Researcher: A loop glutamate, met by three antibody side chains, marks this site on an Rrf2 family transcriptional regulator from Dehalococcoidia.

The target sequence is MDKAVRLVKSDTDYAMRMLVYLAMNGGDGMVSAATLSKKQKIPLDFAYKILQKLCRAKIVKSLKGAKGGFSLLKEAQQITLLDVMETVQGPLIIRPCLLDDKACPVRPSCPVSTRLRQLQENLRESMRNLTLAEILNAKRGD

The starting Fv is VH: EVQLVESGGGLVQPGGSLRLSCAASGFTSSSFTMHWVRQAPGKGLEWVAAIRTDNGRTYYADSVKGRFTISADTSKNTAYLQMNSLRAEDTAVYYCSRGENPRGTDVWGQGTLVTVSS VL: DIQMTQSPSSLSASVGDRVTITCRASQDIYSFLAWYQQKPGKAPKLLIYSANKLQSGVPSRFSGSRSGTDFTLTISSLQPEDFATYYCQQKLLSPYTFGQGTKVEIK

Modeller: Every structure and binding outcome here is computed, not measured. Numbering runs sequentially along each chain; binder residues carry VH or VL, and the rest are the target's. That glutamate, E75, forms a salt bridge with VL K91 and hydrogen bonds with VH H35 and VL Y96.

Researcher: VH D54 pairs with K74, and VL F32 rests against A23, A76 and L136. Which direction does predicted binding move with VH D54S/VL F32Y?

Modeller: Downward. The mutant has no reliable pose, so neither its contacts nor each swap's share can be judged.

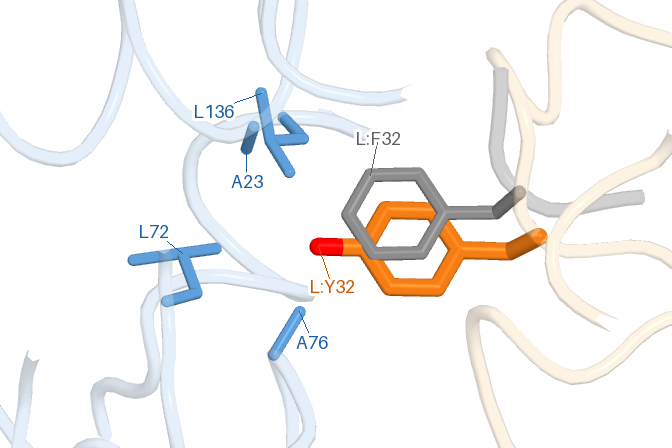
VL F32Y is shown by A23, L72, A76 and L136, with the old side chain gray, the new orange and target residues blue. Only one of the repeated predictions is pictured each time, with dashes for its possible hydrogen bonds; the text goes by what most predictions agree on, which may be fewer bonds.

Researcher: Would VH D54Y/VL K91S, replacing the partners of K74 and E75, hurt the modelled grip?

Modeller: Yes, badly. No dependable pose emerges. Losing two salt bridges may be why, though their costs cannot be separated.

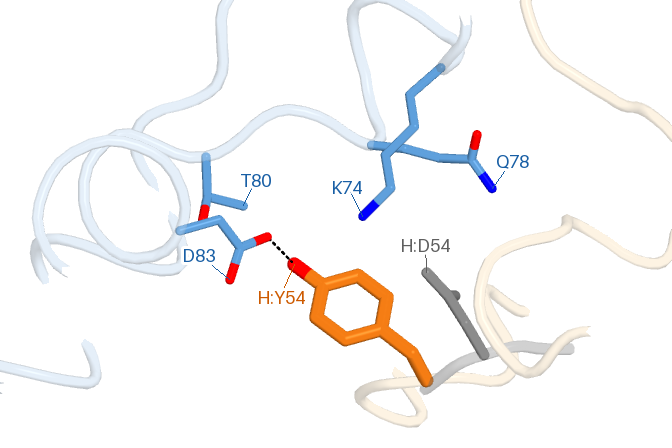
VH D54Y is shown with K74, Q78, T80 and D83.

Researcher: VL S31 only grazes G27. Does VL S31Y make a weaker predicted binder?

Modeller: No, a stronger one, which becomes the parent sequence for further swaps. The tyrosine lies against M24 and G27, probably covering surface that serine cannot reach.

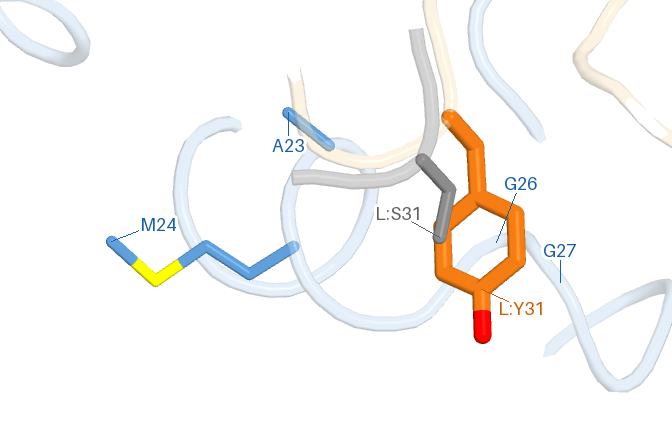
VL S31Y is shown with M24, G26 and G27.

Researcher: VL Y30 contacts M24, L136 and R140, hydrogen-bonding to R140 and the L136 backbone. Does VL Y30V retain less predicted affinity than the parent sequence?

Modeller: Yes, far less. Valine keeps only the M24 contact, apparently too short to span the patch, and has no hydroxyl to offer.

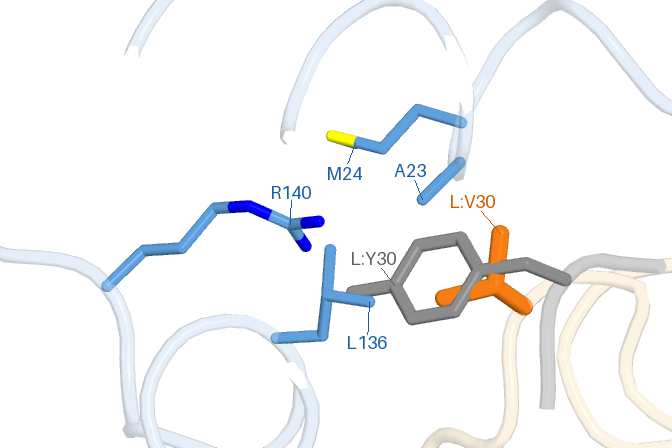
VL Y30V is shown with M24, L136 and R140.

Researcher: VL D28 forms a salt bridge with R140, while VL F32 touches A23, L72, A76 and L136. Where does computed binding go with VL D28S/F32Y?

Modeller: Downward. The serine makes no lasting contact; the tyrosine bonds to the A23 backbone and keeps L136 but leaves L72 and A76. Either swap could be responsible.

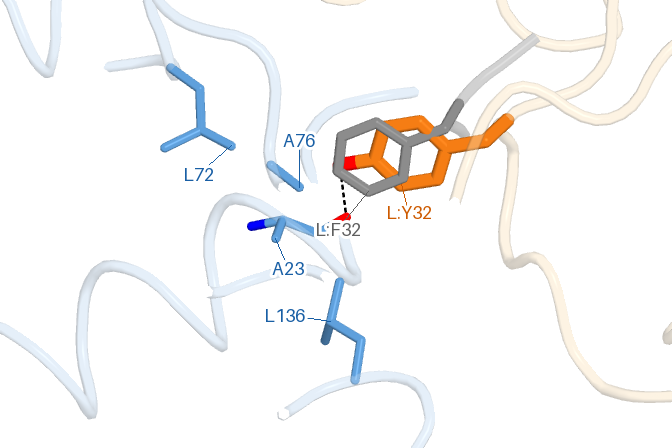
VL F32Y is shown with A23, L72, A76 and L136.

Researcher: VL L92 sits against A133 and L136. Would VL L92S hurt the predicted grip?

Modeller: Yes, severely, and the pose becomes uncertain. A small polar serine presumably cannot cover this hydrophobic stretch of helix.

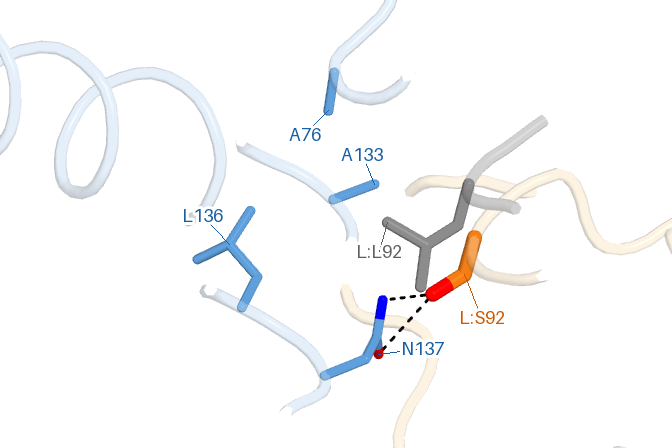
VL L92S is shown with A76, A133, L136 and N137.

Researcher: VL Y31 covers M24 and G27, and VL S94 bonds to Q77 through both backbone and side chain. Does VL Y31G/S94D make a weaker modelled binder?

Modeller: Yes, weaker. Glycine has no stable contact, aspartate keeps a side-chain bond to Q77 without the backbone one, and VL K91 loses its bridge to E75. Any of these losses may contribute.

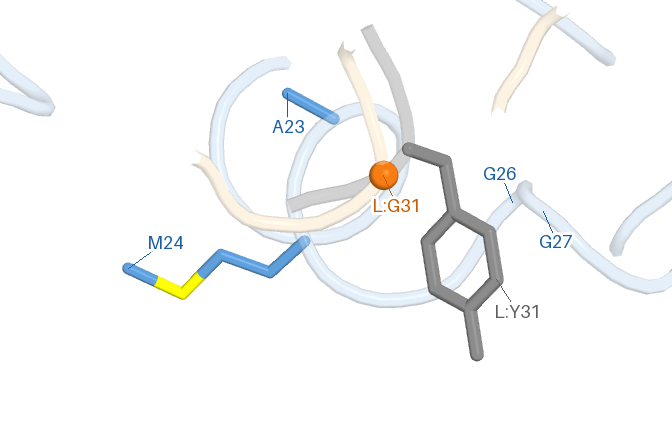
VL Y31G is shown with M24, G26 and G27.

Researcher: VH R103 lies near the similarly charged K61, and VL Q27 hydrogen-bonds to N137. Does VH R103F/VL Q27T retain less computed affinity?

Modeller: No, it holds more, and both swaps join the parent sequence. Phenylalanine meets L72, threonine meets R140, and VH D54 regains its bridge to K74. Trading repulsion for nonpolar contact may help, but neither swap can be credited alone.

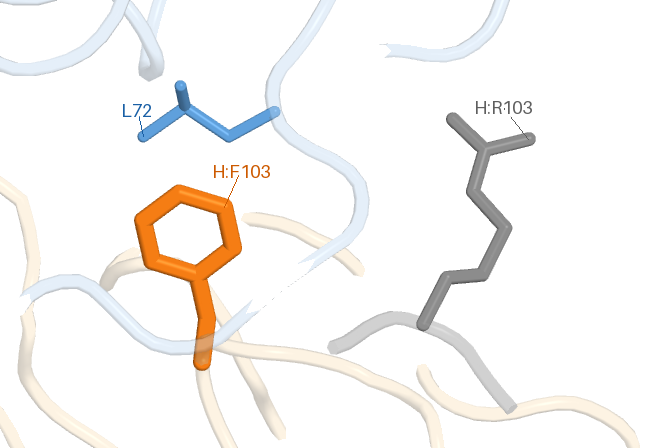
VH R103F is shown beside L72, with the old binder laid onto the new pose.

Researcher: VL Y30 still spans M24 and L136 and bonds to the latter's backbone. Which way does predicted binding move with VL Y30G?

Modeller: Sharply downward. Glycine merely brushes A23 and M24, and neighbouring VL Y31 loses contact with G26, suggesting the missing ring also steadies the loop.

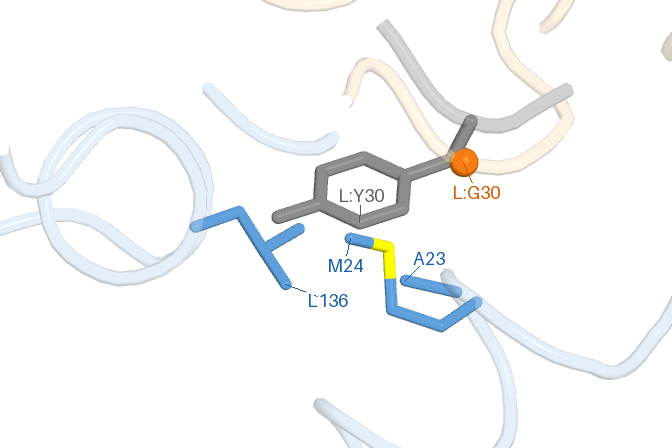
VL Y30G is shown with A23, M24 and L136.

Researcher: Would VL Y30N, replacing that same ring over M24 and L136, hurt the modelled grip?

Modeller: Yes, it would weaken it. Asparagine only skims both, and VL Y31 comes away from G26 and G27. A polar group evidently cannot replace tyrosine's reach and bulk.

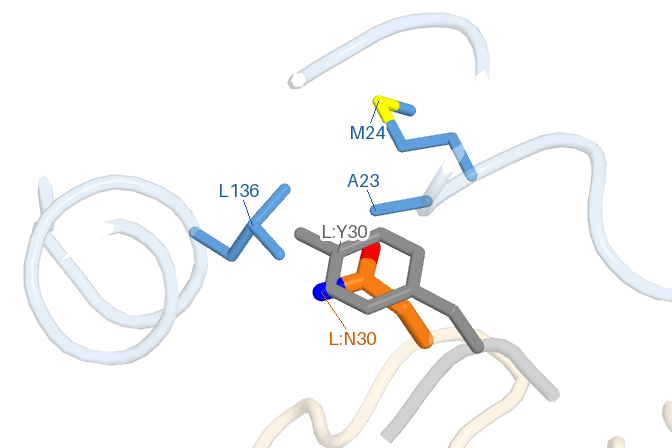
VL Y30N is shown with A23, M24 and L136.

Researcher: VH R52 leans on Q78. Does VH R52Y make a weaker predicted binder?

Modeller: No, a stronger one, and the parent sequence takes it up. Tyrosine hydrogen-bonds to E75 and lies along E75, Q77 and Q78, while VH N55 gains a bond to the Q78 backbone. A rigid ring with a polar tip seems to suit this polar cluster.

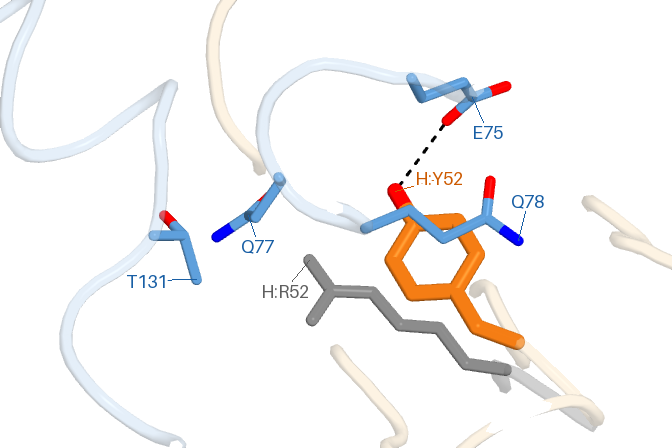
VH R52Y is shown with E75, Q77 and Q78.

Researcher: VL F32 nestles among A23, A76 and L136. Does VL F32Y on its own retain less predicted affinity?

Modeller: Yes, less. Tyrosine touches A23 and bonds to its backbone but gives up A76 and L136. Accommodating the hydroxyl probably shifts the ring out of its nonpolar seat, consistent with both earlier mutants carrying this swap.

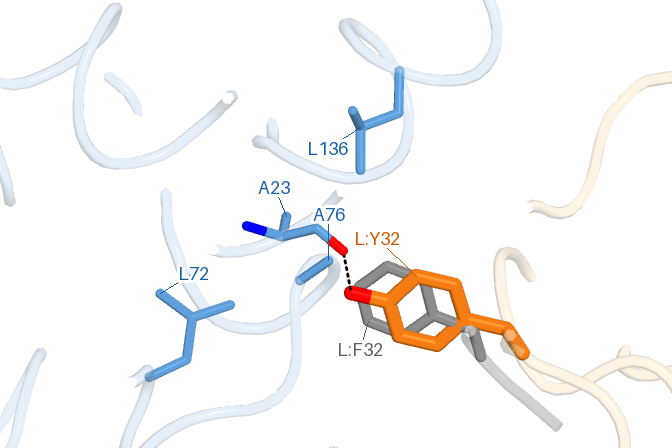
VL F32Y is shown with A23, L72, A76 and L136.

Researcher: VL Y31 now lies over G26 and G27. Which direction does computed binding move with VL Y31W?

Modeller: Nowhere much, so tyrosine stays. Tryptophan covers N25, G26 and G27 and bonds to the M24 backbone, yet the added contacts bring no clear gain. Either ring may suffice against these glycines.

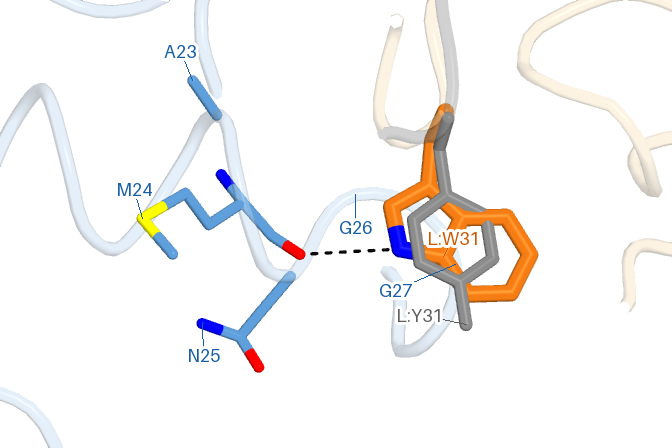
VL Y31W is shown with M24, N25, G26 and G27.

Researcher: Would VL L92H, replacing the leucine against A133 and L136, hurt the predicted grip?

Modeller: Yes, greatly. Histidine touches both residues too, so contacts alone do not explain it. As with serine, polarity may be unwelcome here.

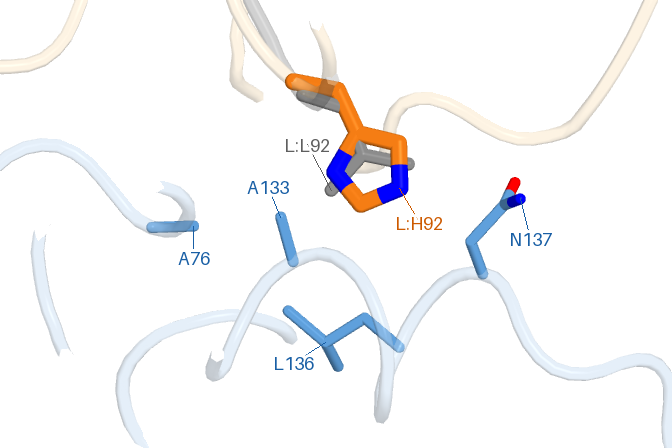
VL L92H is shown with A76, A133, L136 and N137.

Researcher: VH Y52 bonds to E75 and touches Q77 and Q78, while VL S94 bonds to Q77. Does VH Y52I/VL S94T make a weaker modelled binder?

Modeller: Yes, weaker. Isoleucine reaches only Q78; threonine touches and bonds to Q77 but lacks the backbone bond. Losing the ring's hold on E75 is a plausible cause, though the swaps are not separated.

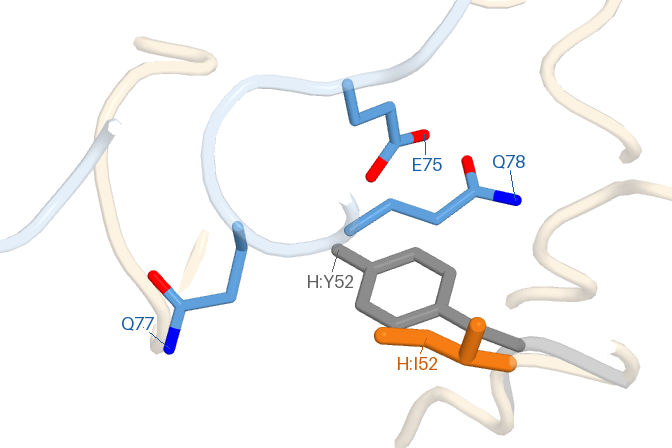
VH Y52I is shown with E75, Q77 and Q78.

Researcher: Which design is best overall?

Modeller: The one carrying VH R52Y/R103F and VL Q27T/S31Y. It is predicted to bind far better than the start, with a confidently modelled interface.

Its sequence is VH: EVQLVESGGGLVQPGGSLRLSCAASGFTSSSFTMHWVRQAPGKGLEWVAAIYTDNGRTYYADSVKGRFTISADTSKNTAYLQMNSLRAEDTAVYYCSRGENPFGTDVWGQGTLVTVSS VL: DIQMTQSPSSLSASVGDRVTITCRASTDIYYFLAWYQQKPGKAPKLLIYSANKLQSGVPSRFSGSRSGTDFTLTISSLQPEDFATYYCQQKLLSPYTFGQGTKVEIK

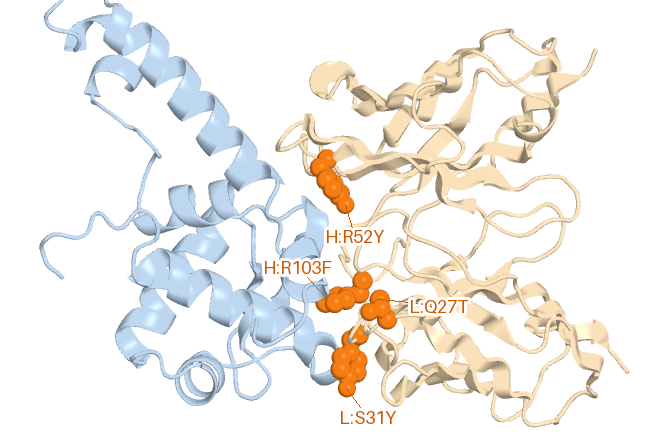
The whole final complex shows the target in pale blue, the binder in pale orange and the changed side chains as orange spheres.

Researcher: What does this target want from a binder?

Modeller: Around L136, the predictions favor tyrosine at VL 30, phenylalanine at VL 32 and leucine at VL 92. They also favor an aromatic ring at VL 31 over G26 and G27, and tyrosine at VH 52 against E75, Q77 and Q78.

Evidence from paired swaps is less certain, but supports lysine at VL 91 for E75, aspartate at VH 54 for K74, serine at VL 94 for Q77, and phenylalanine at VH 103 together with threonine at VL 27. The predictions argue against shrinking VL 30, adding a hydroxyl at VL 32 or making VL 92 polar.